Q: The target is a DUF551 domain-containing protein: MDDNGNQWVNVEHRLPESKEGMWSKEVIALTDTGDVFKLSCMGSYWQRTKAFIDSGASKVTHWMPLNYPDD

The starting binder is this antibody Fv: VH: QVQLVQSGAEVKKPGSSVKVSCKSSGGIFNNNAISWVRQAPGQGLDWMGGIIATVDYTAYAQKFQGRVTISADIFSNTAYMELNSLTSEDTAVYFCARGPITPHGVIMDVWGQGTTVTVSS VL: QSALTQPPAVSGTPGQRVTISCSGSDSSFAGKRVNWYQQFPGTAPKLLIYSNNQRPSVVPDRFSGSKSGTSASLAISGLQSEDEAEYYCAAPHGNVLGAVFGGGTQLTVL

A model of the two together, with the target as the first chain:
């Protein structure tokens, strides 16, 4: 069985690229509550949107890139 | 309790397209994926594609890439699957299913009743 | 080729324990979690087991699942005539939403 295509990236293995002091490009983030949001991160710090806070999530566990045309 | 209700049976000619709807009661798109799975007569289950509507992410099985379009309207809680360039090989029951998104895949815990699509000349 | 391998048919008598196997052909299957679905003729599939061995509360505890390496198994103890159905295993494939199903196993209760 061959797994090709977009896969979840564990935050413990790799984070979205960001320059120091800047937010990453927005990504699809999976949280510890099983919720999925569009979020950015700055280093290891993940954006705390109202939706994120209201969900009761405490951390992002996995992420994957958005399917936007630009790189 | 979440239920998925699909549009009615369709009879189509070769070369045409079909669009099947899948309406959810009660917030199906929150934290869930919608999957489309078909079953030809006497055959097994065949995953076609899916969507995470809240983040507008779609994915398709390689064998359907280019012929299938999956979309959703989060305001009406309805997902759609459109299959183009139909042939008799596309005669099947088309199911939608929903369930939690996990790092280890999607769990399809609620299924629609199925939509029979018959392709004949 | 990405289908999971299941025996096409198994049978048992009421009260017996039967098992249905599900295997993948490559090493990536070993790290994957398997779901099981039950389907009666003319109806939609129903989730029976998820994440290898987890059972939804509505599913009787005589259904159980396990996975070891490249092989997963669904076990049905105390077999009943109403267990006669088609059973499918499924595993993640291709992308975060993708699934591949086994070919299905017809269970006949004699």
């Amino acid at each position: 069985m061959d797994d090709n295509g977009n896969q979840w990236v564990n935050v413990e293995h790799r984070l979205p690229e960001s320059k120091e002091g800047m937010w990453s490009k927005e990504v699809i983030a999976l949280t510890d509550t099983g919720d999925v949001f569009k979020l950015s991160c700055m280093g290891s710090y993940w954006q705390r949107t109202k939706a994120f806070i209201d969900s009761g999530a405490s951390k992002v566990t996995h992420w994957m890139p958005l399917n936007y045309p630009d790189d | 309790q979440v239920q998925l209700v699909q549009s009615g049976a369709e009879v189509k000619k070769p070369g045409s397209s079909v669009k099947v709807s899948c309406k959810s009661s009660g917030g199906i798109f929150n934290n869930n994926a919608i999957s489309w799975v078909r079953q030809a007569p006497g055959q097994g289950l065949d995953w076609m594609g899916g969507i995470i509507a809240t983040v507008d992410y779609t994915a398709y099985a390689q064998k359907f890439q280019g012929r299938v379009t999956i979309s959703a309207d989060i305001f009406s809680n309805t997902a759609y699957m459109e299959l183009n360039s139909l042939t008799s090989e596309d005669t099947a029951v088309y199911f939608c299913a929903r369930g939690p998104i996990t790092p280890h895949g999607v769990i399809m815990d609620v299924w629609g009743q199925g939509t029979t699509v018959t392709v004949s000349s | 080729q990405s289908a999971l391998t299941q025996p096409p048919a198994v049978s048992g008598t009421p009260g017996q324990r039967v098992t249905i196997s599900c295997s993948g052909s490559d090493s990536s299957f070993a790290g994957k979690r398997v779901n099981w679905y039950q389907q009666f003729p003319g109806t939609a599939p129903k989730l029976l087991i998820y994440s290898n061995n987890q059972r939804p509360s509505v599913v009787p505890d005589r259904f159980s699942g396990s996975k070891s390496g490249t092989s997963a198994s669904l076990a049905i103890s105390g077999l009943q005539s109403e267990d006669e159905a088609e059973y499918y295993c499924a595993a993640p494939h291709g992308n975060v939403l993708g699934a591949v199903f086994g070919g299905g196993t017809q269970l006949t209760v004699l």

A: All structures and binding outcomes here are computer predictions, not measurements.

Q: Numbering sequentially along the heavy (H:) and light (L:) chains, the first candidate is H:T102Y. In CDR-H3, H:Thr102 hydrogen-bonds through its backbone to target Trp8. Is it true that this mutation would leave binding unaffected?

A: Yes, predicted binding is essentially unaffected, so the starting design remains the reference, our best so far. Tyrosine loses the hydrogen bond and only grazes target Trp8 and Leu30, suggesting that this bond contributes little.

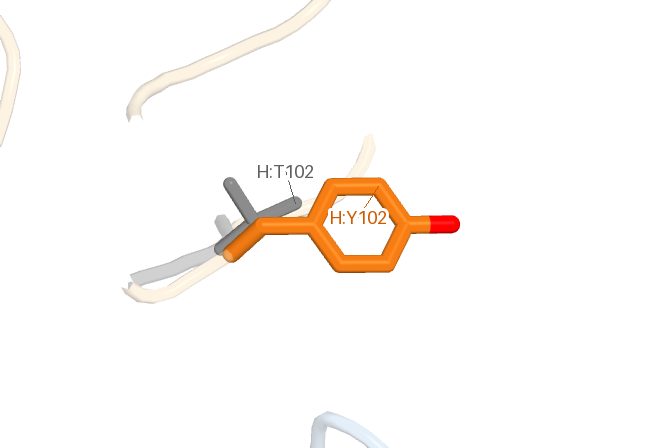
H:T102Y, with the old side chain gray and the new one orange; target residues are blue in close-ups, but none is near enough to appear here. Each close-up shows one of several predicted models, with close polar atoms joined by dashes; the text counts only contacts that most of the models share.

Q: L:Val100 in CDR-L3 rests against target Met1. Tell me whether L:V100I gains or loses affinity.

A: Neither; modelled affinity is about the same, and the reference stays. Isoleucine makes no consistent target contact, so touching Met1 from here seems dispensable.

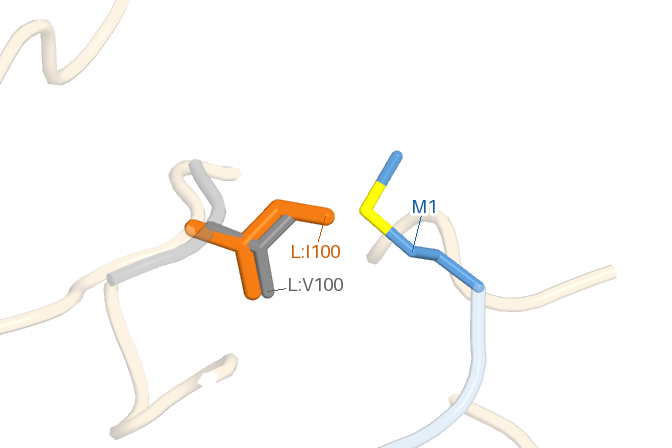
L:V100I beside target Met1.

Q: L:Val96 in CDR-L3 shares a backbone hydrogen bond with target Asn6 and nestles against Gln7, Trp8 and Met64. What would you expect L:V96N to do to binding strength, if anything?

A: Probably weaken it, the predictions say, so valine stays. Asparagine still meets target Gln7 and Met64, but loses Trp8 and the backbone bond. A polar amide likely suits this partly hydrophobic site poorly.

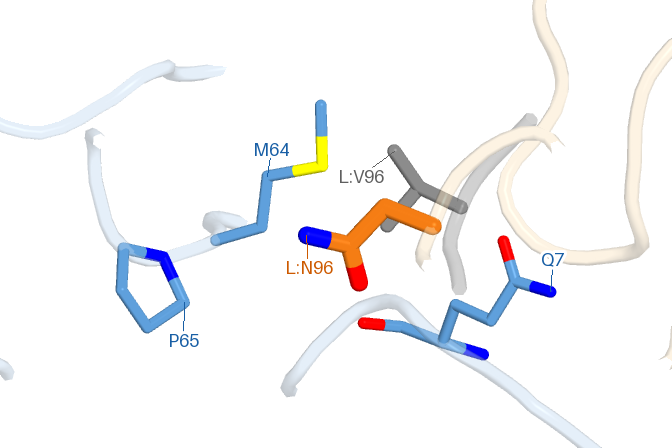
L:V96N with target Gln7, Met64 and Pro65, the old binder overlaid on the new pose.

Q: H:Tyr57 in CDR-H2 lies against target Ile28 and Met64. Quick check on H:Y57N: gain, loss, or wash?

A: A large predicted loss, and tyrosine is kept. The binder can no longer be placed reliably on the target. Small, polar asparagine presumably cannot cover those hydrophobic strand residues as the ring does.

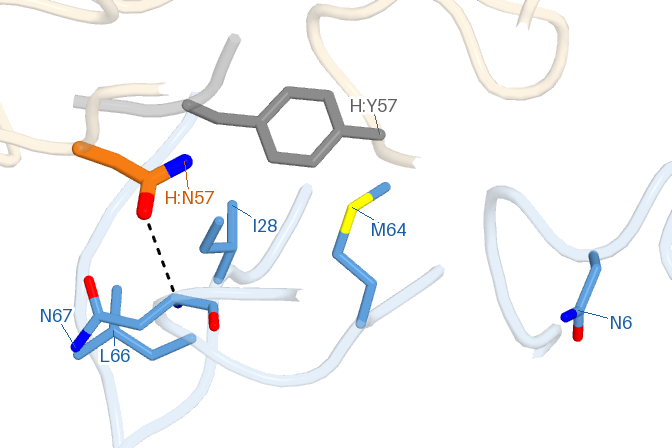
H:Y57N among target Asn6, Ile28, Met64, Leu66 and Asn67.

Q: H:Pro103 in CDR-H3 contacts target Leu30 and His62. Predict the consequence of H:P103R for target engagement.

A: Weaker engagement is expected, so the reference holds. Arginine keeps target His62 and hydrogen-bonds through its backbone to Asn6, but loses Leu30. The binder shifts, and L:Lys32 now meets target Asn4. These additions apparently fail to replace proline's compact fit.

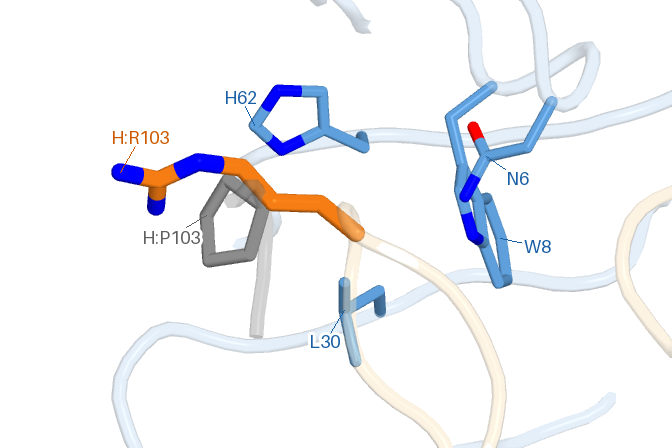
H:P103R with target Asn6, Trp8, Leu30 and His62.

Q: L:Asp26 in CDR-L1 touches target Met1 and hydrogen-bonds to its backbone. With L:D26F, does the binder become less sticky toward the target?

A: No, it is predicted to become stickier, and this is the new reference. Phenylalanine only brushes target Met1 and Asp2, but H:Ile52 gains contact with target Val36, and L:Ser28 hydrogen-bonds to target Asp2. The benefit may come from those adjustments, or from removing a negative charge near the target's acidic N-terminus.

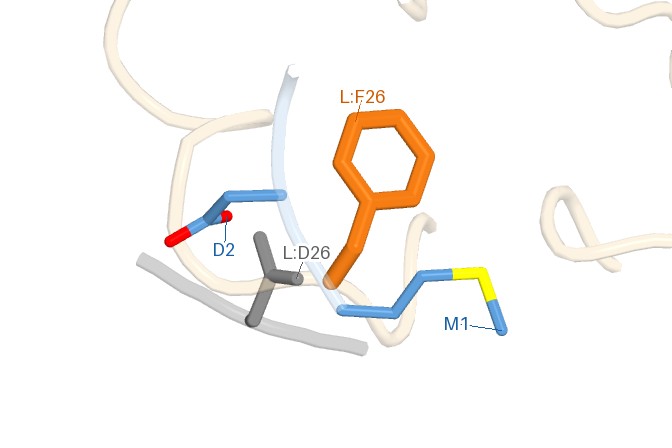
L:D26F beside target Met1 and Asp2.

Q: Back to H:Pro103, against target Leu30 and His62. Is it true that H:P103I would leave binding unaffected?

A: No, computed binding drops, and proline stays. Isoleucine retains target His62 but trades Leu30 for Trp8. Both a charged and a hydrophobic replacement lose Leu30, suggesting that proline's shape or its restraint on the loop matters.

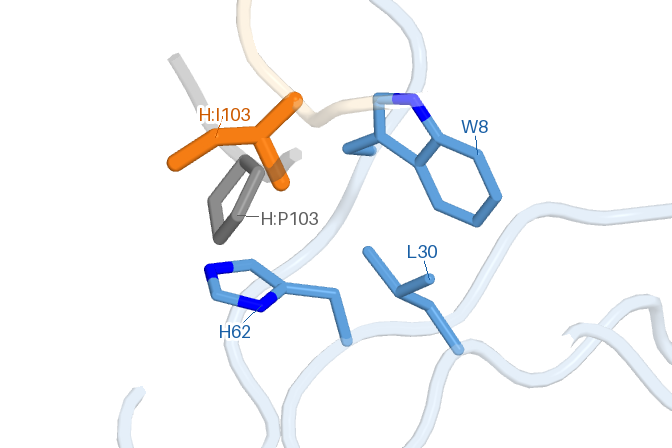
H:P103I with target Trp8, Leu30 and His62.

Q: In the reference, H:Tyr57 covers target Ile28 and Met64 and also hydrogen-bonds to Asn6, while L:Asn95 in CDR-L3 touches target Gly5. Does H:Y57I with L:N95S gain or lose affinity?

A: It loses a great deal of predicted affinity, and neither mutation is kept. No dependable binding arrangement emerges. Their effects cannot be separated, though the resemblance to H:Y57N suggests that hydrophobicity alone cannot replace the tyrosine ring.

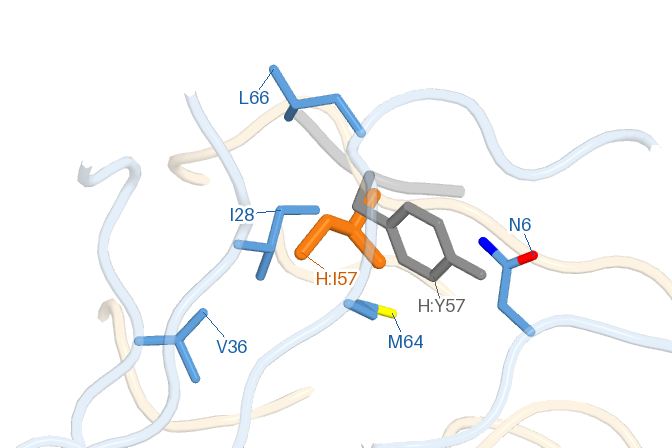
H:Y57I overlaid on the earlier design's pose, with target Asn6, Ile28, Val36, Met64 and Leu66.

Q: L:Val96 still has its backbone bond to target Asn6 and its contacts with Gln7, Trp8 and Met64. What would you expect L:V96W to do to binding?

A: The prediction is a severe weakening, so valine remains. The binder's placement becomes uncertain, probably because the indole is too bulky. Together with the asparagine result, this points to a site suited to a small nonpolar side chain.

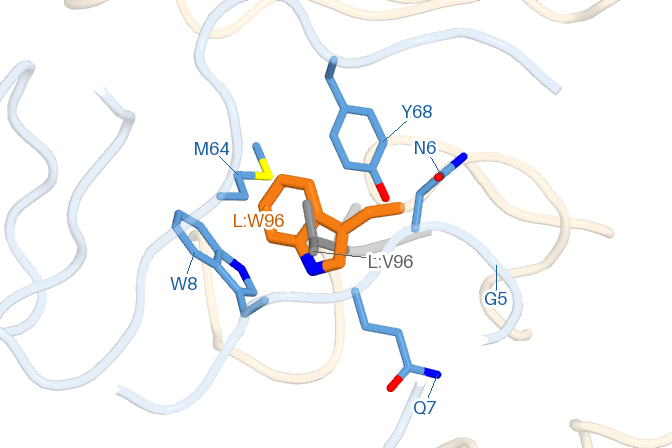
L:V96W among target Gly5, Asn6, Gln7, Trp8, Met64 and Tyr68.

Q: H:Thr54 in CDR-H2 just skims target Val36. Quick check on H:T54F: gain, loss, or wash?

A: A predicted loss, leaving the reference unchanged. Phenylalanine reaches target Phe37, and the H:Val55 backbone hydrogen-bonds to target Lys38. However, H:Ile52 loses target Val36, and L:Ser28 loses its bond to target Asp2. Accommodating the ring seems to cost more than it brings.

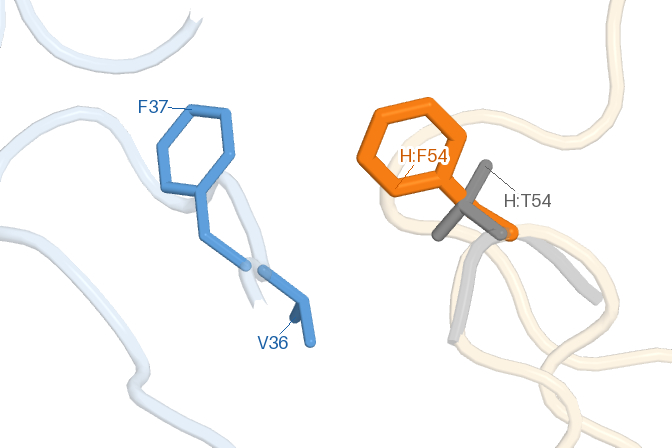
H:T54F beside target Val36 and Phe37.

Q: H:Ile52 in CDR-H2 leans on target Val36. Predict the consequence of H:I52P for engagement.

A: Far weaker engagement is expected, so isoleucine stays. The modelled complex is too uncertain to read contacts from. Proline restricts the backbone and removes its amide hydrogen, which may distort the loop carrying H:Val55 and H:Tyr57.

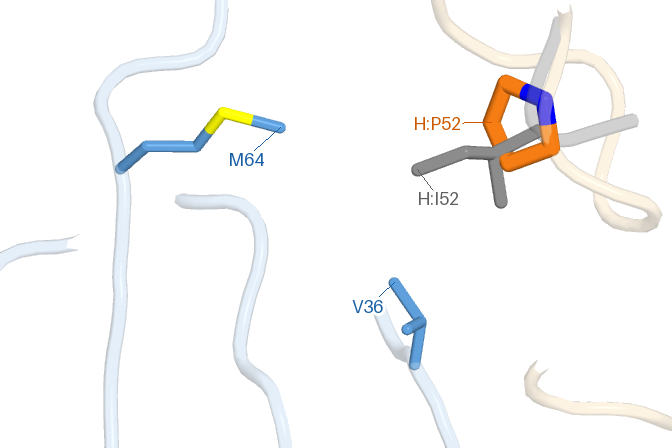
H:I52P overlaid on the earlier design's pose, with target Val36 and Met64.

Q: In CDR-L1, L:Gly31 has no lasting target contact, while L:Lys32 forms a salt bridge with target Asp3. With L:G31S and L:K32L together, does the binder become less sticky?

A: Yes, less sticky by prediction, and both are set aside. Serine remains unengaged, and leucine meets target Gly5 instead of pairing with Asp3. H:Asn31 gains a hydrogen bond to target Asp35, but L:Ser28 loses its bond to target Asp2, and L:Gly94 those to target Asp3 and Gly5. Losing the charge plausibly loosens this network, though serine may contribute.

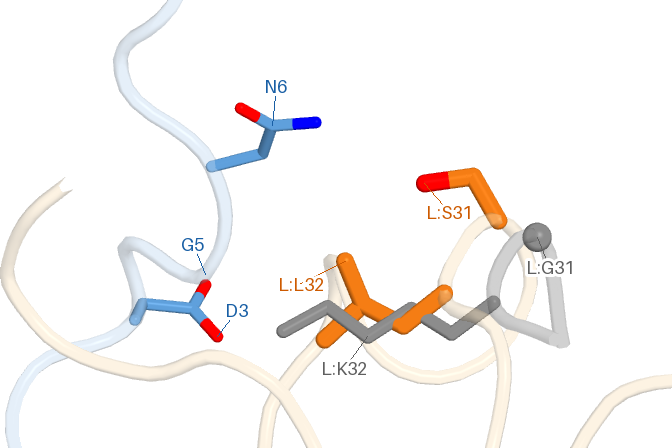
L:K32L and L:G31S with target Asp3, Gly5 and Asn6.

Q: H:Val55 in CDR-H2 sits among target Ile28, Val36, Phe37 and Lys38, while L:Ser27 in CDR-L1 hardly reaches target Met1. Is it true that H:V55I with L:S27D would leave binding unaffected?

A: No, predicted binding falls sharply, and the reference stands. Isoleucine keeps those neighbours and adds a bond from its backbone to target Lys38; aspartate finds no stable partner. Hydrogen bonds vanish between L:Ser28 and target Asp2, and between L:Gly94 and target Asn4. Repulsion near the acidic N-terminus or crowding by isoleucine could be responsible, but neither mutation is isolated.

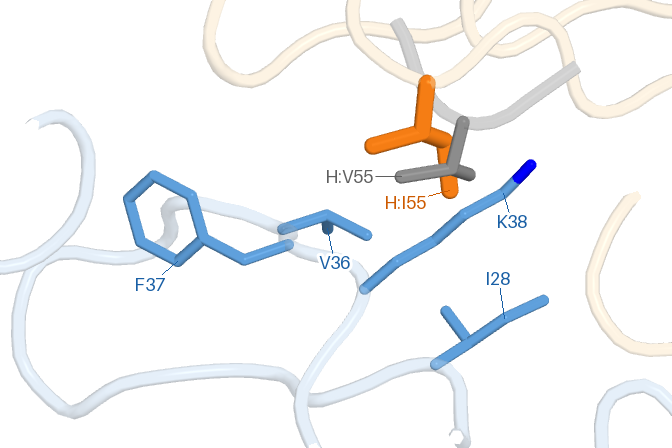
H:V55I among target Ile28, Val36, Phe37 and Lys38.

Q: H:Asn31 in CDR-H1 rests against target Asp35. Tell me whether H:N31Q gains or loses affinity.

A: It gains predicted affinity and becomes the reference, with L:D26F retained. Glutamine contacts target Gly34 and Asp35, hydrogen-bonding to Asp35 and the Thr33 backbone. Its extra methylene probably brings the amide within better reach of these partners.

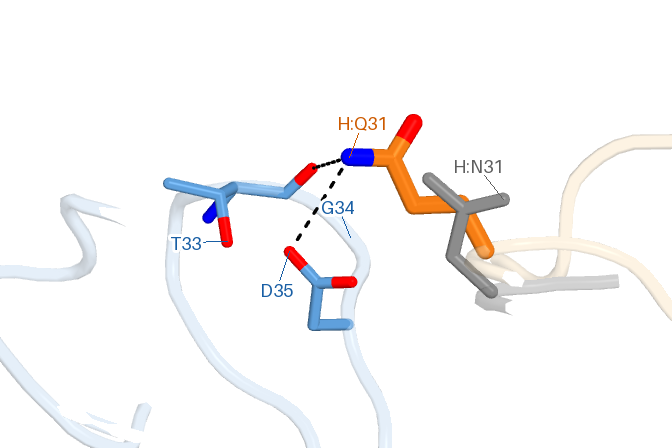
H:N31Q with target Thr33, Gly34 and Asp35.

Q: H:Pro103 contacts target Leu30 and His62, and L:Asn95 contacts target Gly5. What would you expect from combining H:P103I with L:N95H?

A: Much weaker computed binding, so neither is carried forward. Isoleucine again meets target Trp8 and His62 without Leu30. Histidine leaves target Gly5 and only grazes Asn6 and Gln7, while L:Gly94 loses its backbone bond to target Asn4. H:P103I is unfavorable alone, and histidine may add to the damage by disturbing CDR-L3.

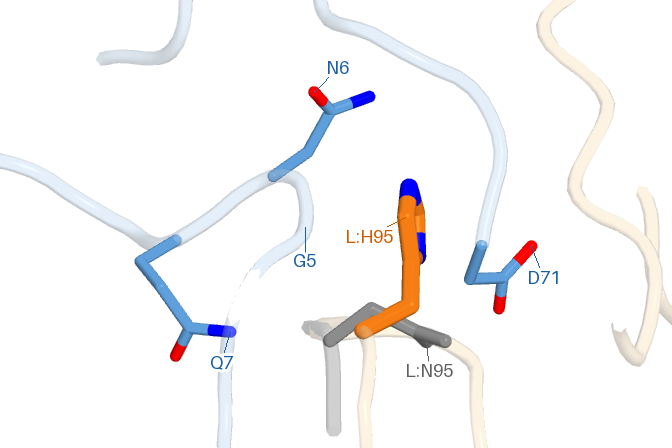
L:N95H with target Gly5, Asn6, Gln7 and Asp71.

Q: H:Pro100 in CDR-H3 makes no regular target contact. L:His93 in CDR-L3 touches target Met1 and Asp2, hydrogen-bonding to the latter's backbone. H:P100K with L:H93R: gain, loss, or wash?

A: A predicted gain, making this candidate the reference. Lysine has no persistent target contact, and arginine retains only its touch on target Asp2, so the contacts do not explain the gain. Added positive charge may complement the acidic target, but neither mutation can be credited alone.

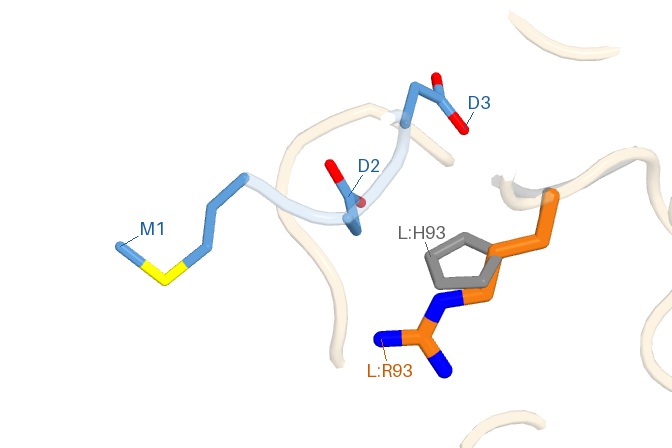
L:H93R beside target Met1, Asp2 and Asp3.

Q: Which design is best overall?

A: The one carrying L:D26F, H:N31Q, H:P100K and L:H93R. Its predicted binding is far better than the starting design's, with a confidently modelled interface: VH: QVQLVQSGAEVKKPGSSVKVSCKSSGGIFNQNAISWVRQAPGQGLDWMGGIIATVDYTAYAQKFQGRVTISADIFSNTAYMELNSLTSEDTAVYFCARGKITPHGVIMDVWGQGTTVTVSS VL: QSALTQPPAVSGTPGQRVTISCSGSFSSFAGKRVNWYQQFPGTAPKLLIYSNNQRPSVVPDRFSGSKSGTSASLAISGLQSEDEAEYYCAAPRGNVLGAVFGGGTQLTVL

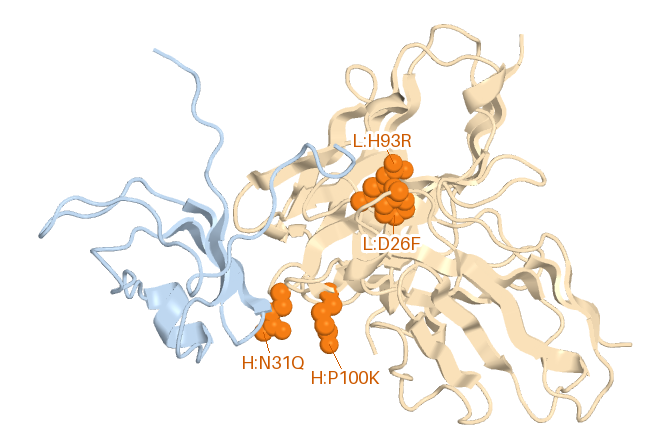
The whole final complex, target pale blue and binder pale orange, with side chains that differ from the start as orange spheres.

Q: What does this target want from a binder?

A: Over the target's strands, the predictions favor closely fitted hydrophobic side chains: H:Tyr57's ring on Ile28 and Met64, H:Ile52, H:Val55 and H:Ile101 around Val36, and compact H:Pro103 on Leu30 and His62. At the edge, they favor the longer amide of H:Gln31 reaching target Thr33 and Asp35.

Along the target's N-terminal loop, they favor backbone hydrogen bonds from L:Gly94 and L:Val96, with the latter small and nonpolar, and a salt bridge from L:Lys32 to target Asp3. A less negative, more positive surface nearby, as with L:Phe26 and L:Arg93, appears helpful, though that evidence partly comes from paired mutations.

They disfavor replacing H:Tyr57 or H:Pro103, putting proline in place of H:Ile52, and introducing large rings at H:Thr54 or L:Val96. A new local contact is not expected to help much if it costs hydrogen bonds to the target's N-terminal loop.